# Mutating a nanobody against a Sphingobium NIPSNAP protein

The target was a NIPSNAP domain-containing protein from Sphingobium, possibly a single domain of it: MNEIPIAGRATQLKRYWIAPDRWDDYMRVWERIALIRRRCGFDIPFAYADRENSIFTWAISHDNFAEGAARYYADPERKTVSRTDYDPATGAYSIDASRSEGQAVEDYIVKAEIDFVTPVAVP

The starting binder was a 116-residue nanobody: QVQLVESGGGLVQPRGSLRLSCAASGFTSTILNMSWYRQAPGKEREMVSTIDLIIGTTNYSDSVKGRFTISRDNAKNTVYLHMNSLKPEDTAVYYCNAVDFFTSPWGQGTQVTVSS

Predicted starting complex, target first:
């Protein structure tokens, strides 16, 4: 494969619109996801709740994002909380809609915006 | 309604070139990646190329590496497959796939035929 993964430290910004009556369910699953992210070497620079508009905004960072993602998607606990898979050999995401191993975070999110961002130094 | 529309297939001579396009519409969440797959008669569908639409990382199967290039148009959620040095074994229906946070839909496919 001709994959060239992101080298160096990268930050991914995530903005999730949460189903308004499912905020507490989302937070319980998100807390587990955050722990898994950290054990896979990710930092979480911030996480902000906008409860009035039901928006959750957070970021993850890693010194080798592709390697961290491979560890994260290989983690067996992650499969109990998400239906999204990633194949590092092809660089492709996939959705396993048949997975029934507990509460999937996708069940509580109605819209997701995800992008890599460049941190700016704050004086 | 989520749609993927492939175009650009056709009949081409060996060592010729062709450009496929796949236009995505109706996605409300960020598309994470788009891919080209192909399926020849009597064979399983196989990955040809994938592009991560967030960071732009590309991947190719060994059978097309060096001959095919995947690219994107950021403004339109369109990806292209530039196929060069085409061979009869590239003959297949080419399918576009896109993955967002929730779904992984497929296009209807576009036929590529490389005749000797």
């Amino acid at each position: 494969m001709n994959e060239i993964p992101i080298a160096g430290r990268a930050t991914q910004l995530k903005r999730y619109w949460i189903a308004p009556d499912r905020w507490d369910d989302y937070m319980r699953v998100w807390e587990r996801i955050a722990l898994i992210r950290r054990r896979c070497g990710f930092d979480i620079p911030f996480a902000y709740a906008d409860r009035e508009n039901s928006i959750f905004t957070w970021a993850i960072s890693h010194d080798n994002f592709a390697e961290g993602a491979a560890r994260y998607y290989a983690d067996p606990e992650r499969k109990t909380v998400s239906r999204t898979d990633y194949d590092p050999a092809t660089g492709a995401y996939s959705i396993d809609a048949s997975r029934s191993e507990g509460q999937a975070v996708e069940d509580y999110i109605v819209k997701a915006e995800i992008d890599f961002v460049t941190p700016v130094a704050v004086p | 309604q989520v749609q993927l529309v492939e175009s650009g297939g056709g009949l081409v001579q060996p060592r010729g070139s062709l450009r496929l396009s796949c236009a995505a519409s109706g996605f409300t969440s960020t598309i994470l990646n788009m891919s080209w797959y192909r399926q020849a008669p009597g064979k399983e569908r196989e990955m040809v190329s994938t592009i991560d639409l967030i960071i732009g990382t590309t991947n190719y199967s060994d059978s097309v590496k060096g001959r095919f290039t995947i690219s994107r148009d950021n403004a339109k959620n369109t990806v292209y497959l530039h196929m060069n040095s085409l061979k009869p074994e590239d003959t297949a229906v080419y399918y576009c796939n896109a993955v967002d946070f929730f779904t992984s839909p497929w296009g209807q496919g576009t036929q590529v035929t490389v005749s000797s």

Residues are numbered sequentially along each chain, not by an antibody scheme. At the start, the nanobody's CDR1 and CDR3 loops lay against the target strand around Ala112, while CDR2 reached target Thr90, Ala92 and Phe116. CDR1 and CDR3 also met target Tyr93.

All structures and binding changes described here were predicted by a model, and none was measured. Each design was made from, and compared with, the best one so far, called the parent.

Design 1. Asn59Leu in CDR2 was paired with Val99Tyr in CDR3. Asn59 had hydrogen-bonded to the backbone of target Thr90, and Val99 had rested on target Tyr93 and Ile95. Computed binding went up, and this became the parent. In a shifted pose, Tyr99 kept the Tyr93 contact and hydrogen-bonded to target Thr84, while Leu59 only grazed the target around Thr90. Tyrosine's longer reach may have helped, but this design could not separate the two mutations.

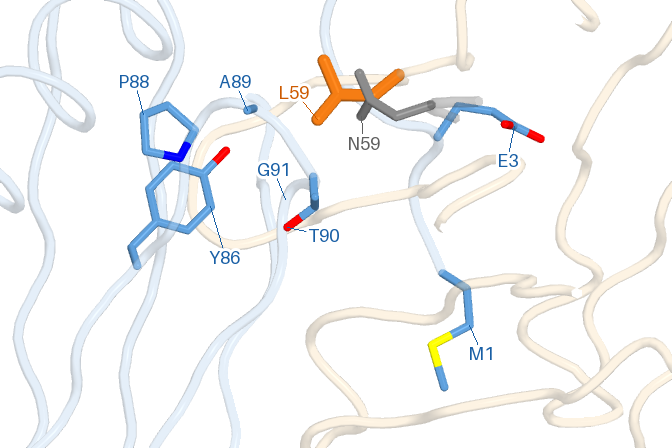
Asn59Leu near target Tyr86, Thr90 and Gly91, with the old side chain gray, the new one orange and target residues blue. Only one of the repeated predictions is pictured each time, with dashes for its possible hydrogen bonds; the text counts only contacts that most of the models share.

Design 2. Thr57Ile changed a CDR2 residue that had only brushed target Ile4 and Ala66. Computed binding rose, and the mutation was kept. Ile57 lay against target Glu3 and Pro5, and its neighbors Gly56 and Thr58 formed backbone hydrogen bonds with target Ile6 and Ile4. The more hydrophobic side chain probably helped settle the target's N-terminal segment alongside CDR2.

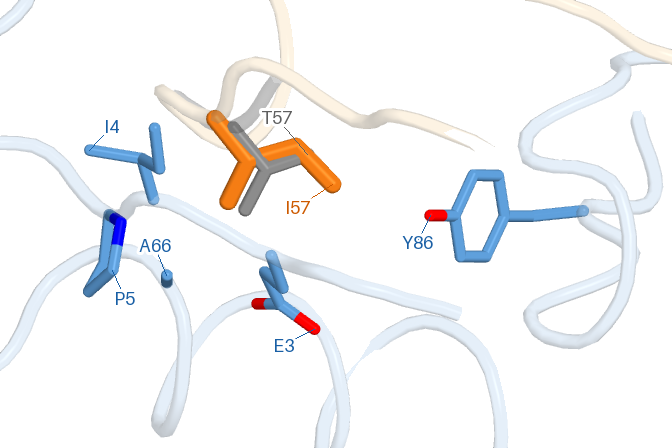
Thr57Ile with target Glu3, Ile4 and Pro5.

Design 3. Asp52Asn removed the charge from a CDR2 residue that had packed against and hydrogen-bonded to target Tyr93. Computed binding fell steeply, so Asp52 stayed. The nanobody adopted a different pose, with Asn52 bonding to the backbone of target Glu106 and Ile109. A carboxylate is a stronger hydrogen-bond acceptor than an amide and may have been needed to anchor Tyr93.

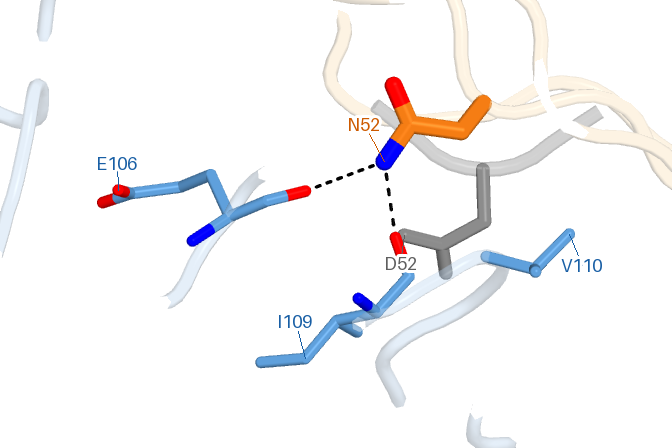
Asp52Asn with target Glu106, Ile109 and Val110, the old binder overlaid on the new pose.

Design 4. Leu59Asn restored the original residue where leucine had come to rest on target Met1 and Glu3. The result was a large drop in computed binding, and Leu59 was retained. Asn59 regained its bond to target Thr90, but Leu53 lost a backbone bond to target Gln12, and Ile54 left target Tyr73 and Tyr93. Leucine apparently supported a better placement of CDR2 as a whole.

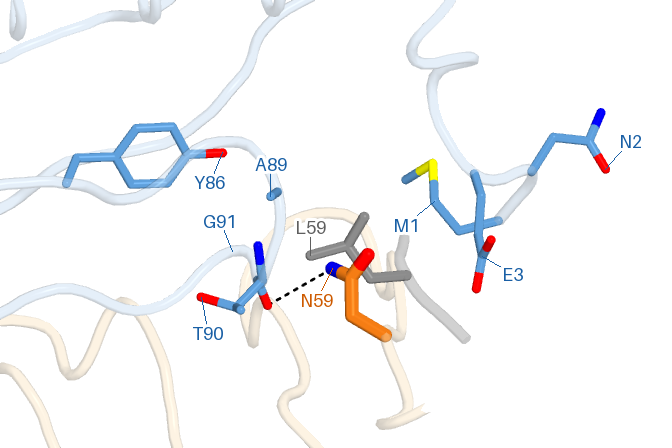
Leu59Asn with target Met1, Glu3 and Thr90.

Design 5. Leu32Tyr in CDR1 came with Ile54Met in CDR2. Leu32 had touched target Ile114, and Ile54 had sat against target Tyr73 and Tyr93. Computed binding went down, and neither was kept. Tyr32 added a bond to the backbone of target Ala112, while Met54 touched Tyr93 and Ile114 but not Tyr73. Losing that aromatic neighbor may have outweighed the gains, though either mutation could have been responsible.

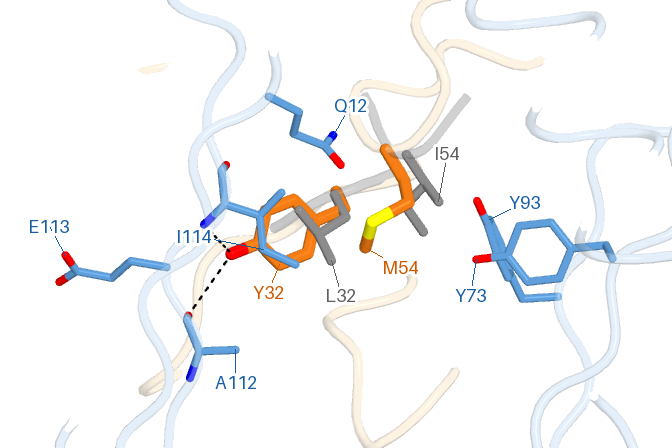
Ile54Met and Leu32Tyr with target Tyr73, Tyr93, Ala112 and Ile114.

Design 6. Thr30Leu was combined with Leu59Ile. In CDR1, Thr30 had leaned on target Glu113 and hydrogen-bonded to the backbone of Ala112 and Ile114, while Leu59 had touched target Met1 and Glu3. The pair lowered computed binding and was dropped. Ile59 kept the same partners, whereas Leu30, which has no hydroxyl, lost both bonds and so was the likelier cause.

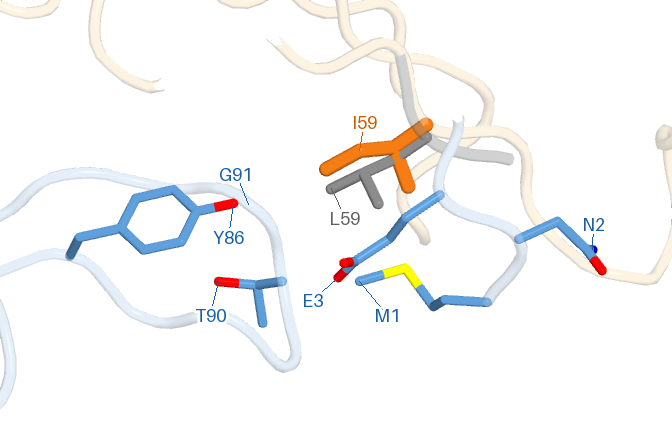
Leu59Ile with target Met1, Asn2 and Glu3.

Design 7. Phe101Ile replaced a CDR3 ring that had contacted target Glu106, Ile109 and Ala112. Computed binding went down sharply, and the parent stood. Ile101 made only a faint contact with Ala112. Although hydrophobic, it was probably too short to fill the space the ring had occupied.

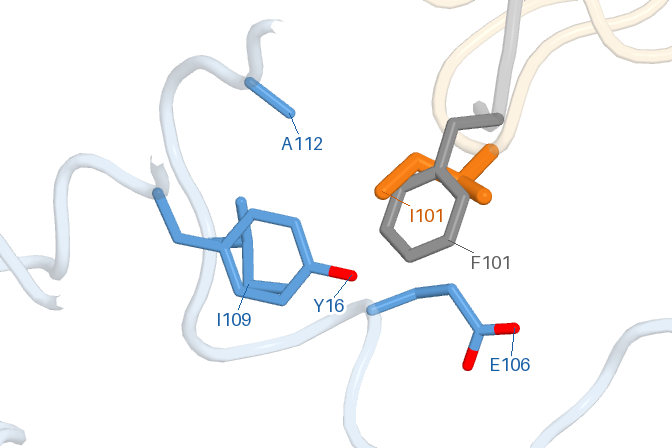
Phe101Ile with target Tyr16, Glu106, Ile109 and Ala112.

Design 8. Tyr99Val brought back the starting residue in place of a tyrosine that had packed on target Tyr93 and bonded to Thr84. Computed binding declined, so Tyr99 remained. Val99 still touched Tyr93, but it had neither a broad ring nor a hydroxyl to reach Thr84, which plausibly explained the loss.

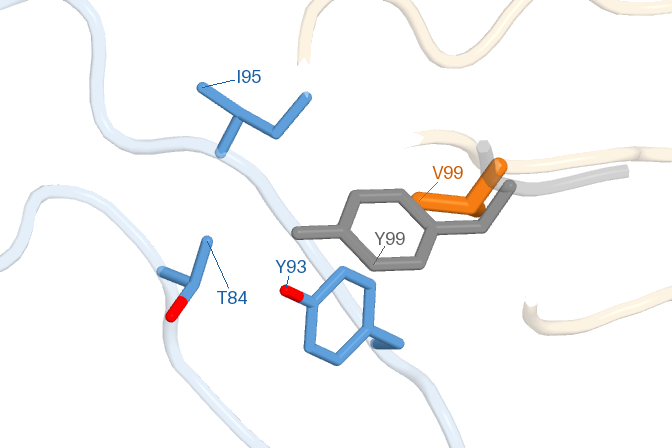
Tyr99Val with target Thr84, Tyr93 and Ile95.

Design 9. Thr58Ala trimmed a CDR2 residue whose backbone had paired with that of target Ile4. Computed binding was essentially unchanged, and the parent was retained. Ala58 merely skimmed target Ile4 and Pro5. Ile57 lost its contacts, but Ile51 reached target Ile4, and Met47 and Thr50 met target Thr90, so losses and gains may have balanced.

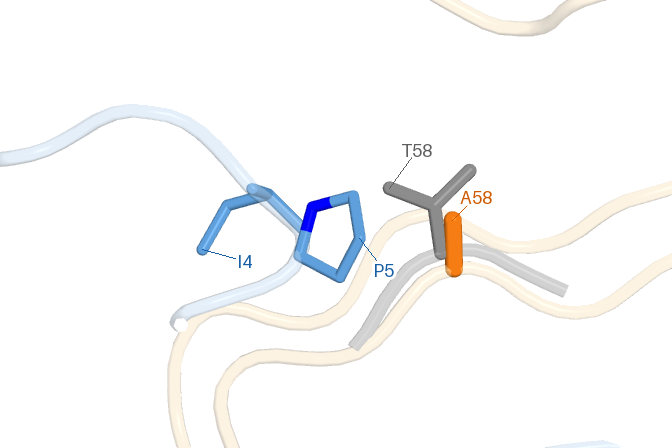
Thr58Ala with target Ile4 and Pro5.

Design 10. Thr58Ile was made together with Thr103Lys. Thr58 had the backbone bond to target Ile4, while Thr103 in CDR3 had no lasting target contact. Up went computed binding, and both mutations were carried forward. The surrounding contacts rearranged much as with alanine, but Ile58 packed against target Ile4 and Pro5. That hydrophobic contact was the likelier source of the gain, although Lys103, which stayed clear of the target, was never tested alone.

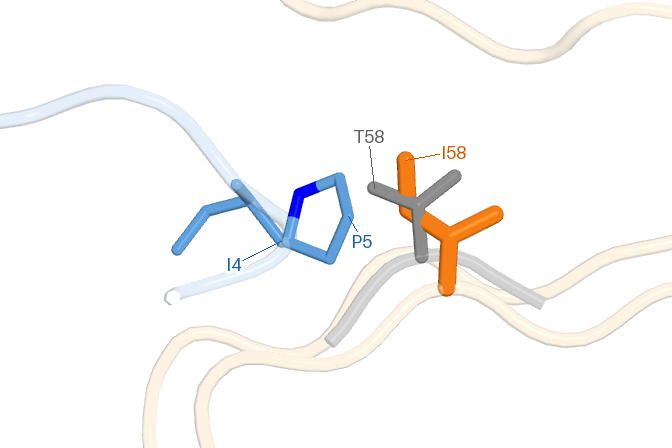
Thr58Ile with target Ile4 and Pro5.

Design 11. Thr28Met and Thr30Ile both altered CDR1. Thr28 had scarcely reached target Lys111, whereas Thr30 had bonded to target Ala112 and Ile114. Computed binding decreased, and both were discarded. Met28 remained peripheral, while Ile30 touched target Glu113 but lost both bonds. Threonine's branched shape without its hydroxyl seemed insufficient, though Met28 may have contributed.

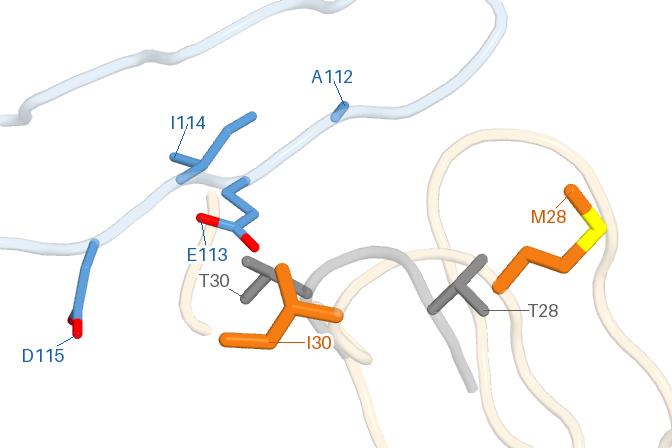
Thr30Ile and Thr28Met with target Ala112, Glu113 and Ile114.

Design 12. Thr30Leu was paired this time with Ile51Leu in CDR2. Thr30 had been bonded to the target strand, and Ile51 had rested on target Ile4. This design had lower computed binding and was set aside. Leu30 again lost the strand bonds, and Leu51 had no consistent target contact. Either loss could have mattered.

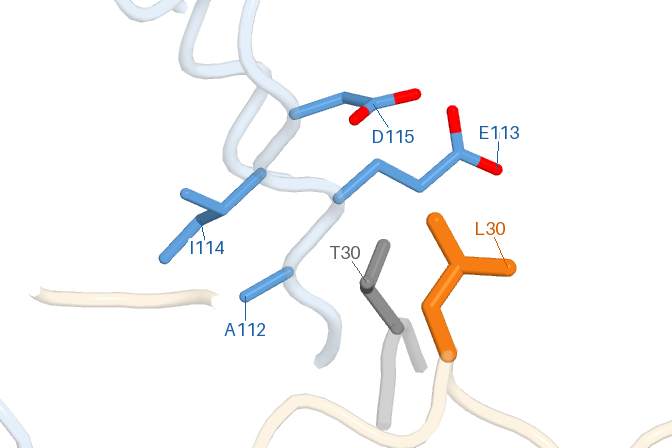
Thr30Leu with target Ala112, Glu113 and Ile114.

Design 13. Ser29Tyr in CDR1 accompanied Asp52Val. Ser29 had nestled against target Ala112 and bonded to its backbone, and Asp52 had bonded to target Tyr93. Computed binding plunged, leaving the parent in place. Tyr29 reached target Val110 and Lys111 instead, and neighboring Thr30 lost its strand bonds. Val52 touched target Gly91 and Tyr93 without a hydrogen bond. Two polar anchors had been disturbed, and each may have been costly.

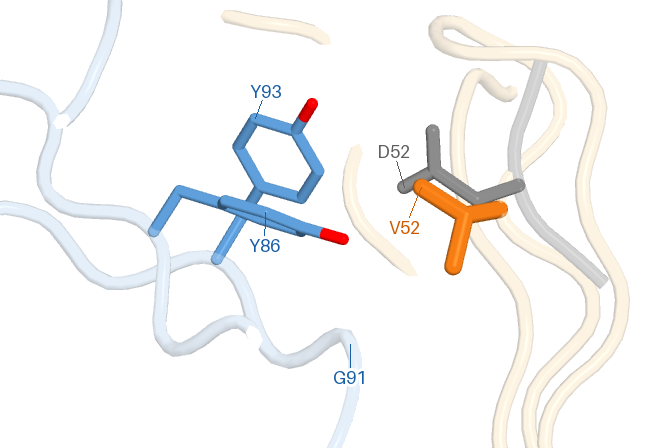
Asp52Val with target Tyr86, Gly91 and Tyr93.

Design 14. Ser29Trp alone changed the serine that had bonded to target Ala112. Computed binding went far down, and Ser29 was kept. Like tyrosine, Trp29 lay on target Val110 and Lys111, and Thr30 again lost both bonds. A bulky ring here probably pushed CDR1 away from the strand.

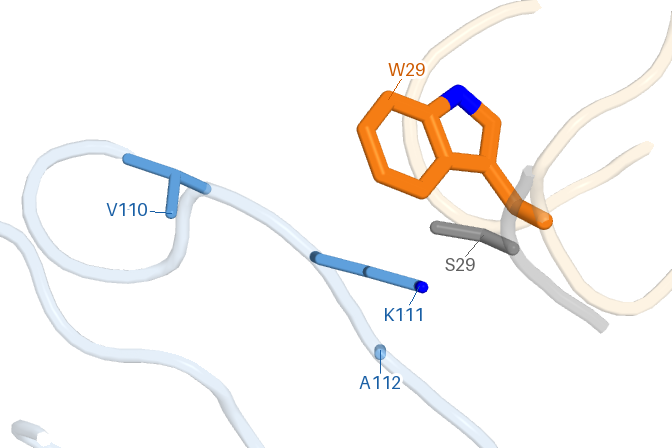
Ser29Trp with target Val110, Lys111 and Ala112.

Design 15. Tyr99Lys replaced a ring that, in this parent, had packed on target Tyr93 without the earlier Thr84 bond. A large fall in computed binding followed, and Tyr99 stayed. Lys99 still touched Tyr93, so the contacts explained little. A flexible, charged chain may have been a poor substitute for an aromatic surface.

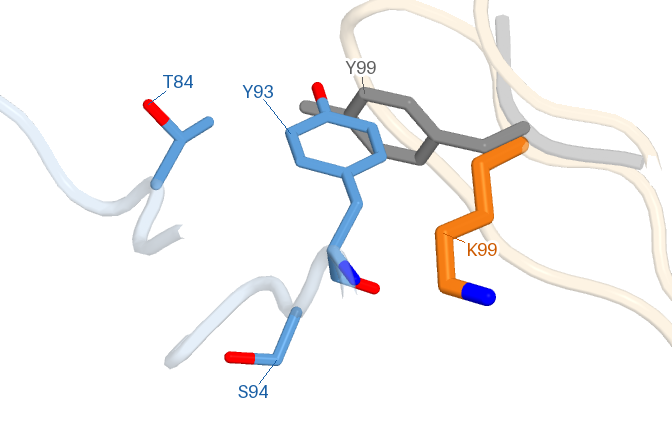
Tyr99Lys with target Thr84, Tyr93 and Ser94.

Design 16. Leu32Ile was combined with Leu53Lys in CDR2. Leu32 had touched target Ile114, while Leu53 had packed on target Ile4 and made a backbone bond to Gln12. Computed binding dropped heavily, and neither was adopted. Lys53 kept the backbone bond and formed a salt bridge with target Asp115, but both it and Ile51 lost Ile4, and Ile32 lost Ile114. The new charge pair apparently could not replace that hydrophobic packing.

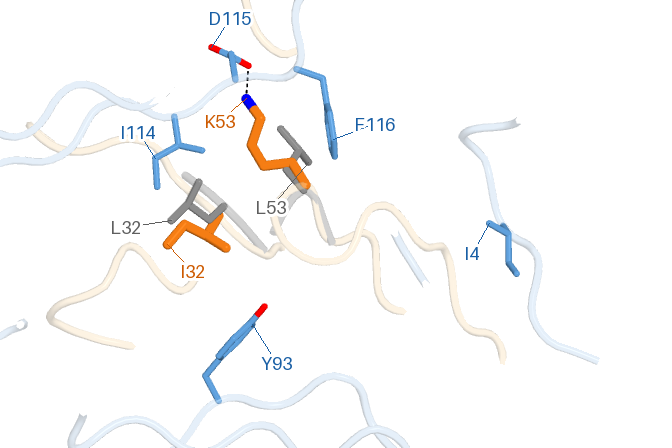
Leu53Lys and Leu32Ile with target Ile4, Ile114 and Asp115.

The best overall was design 10, carrying Thr57Ile, Thr58Ile, Asn59Leu, Val99Tyr and Thr103Lys. Its computed binding was far above that of the start, and its interface was predicted with confidence.

Its sequence was: QVQLVESGGGLVQPRGSLRLSCAASGFTSTILNMSWYRQAPGKEREMVSTIDLIIGIILYSDSVKGRFTISRDNAKNTVYLHMNSLKPEDTAVYYCNAYDFFKSPWGQGTQVTVSS

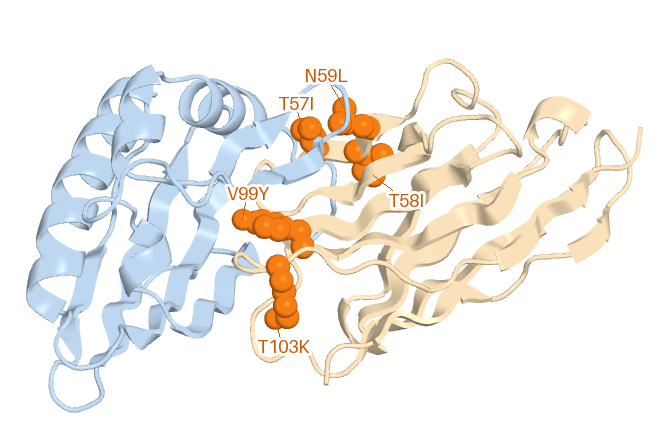
The final complex, with the target pale blue, the binder pale orange and side chains that differ from the start as orange spheres.

Against this target, the predictions favored small hydroxyl-bearing residues at binder positions 29 and 30, bonded to the target backbone at Ala112 and Ile114. Around target Tyr93 they favored Asp52 as a hydrogen-bond partner and Tyr99 as an aromatic neighbor. Phe101 supplied the ring that fitted against target Glu106, Ile109 and Ala112, with the untested Phe102 beside it.

Elsewhere the predictions favored hydrophobic side chains: Leu32 on target Ile114, Ile51, Leu53 and Ile58 around target Ile4, and Ile54 and Ile55 near target Tyr73. Ile57 and Leu59 were also preferred, although neither made a steady contact in the final model. The changes to avoid were bulk at 29, loss of the carboxylate at 52, asparagine at 59 and loss of the rings at 99 or 101. Paired mutations also argued, less conclusively, against losing the hydroxyl at 30 or trading hydrophobic packing for a salt bridge at 53.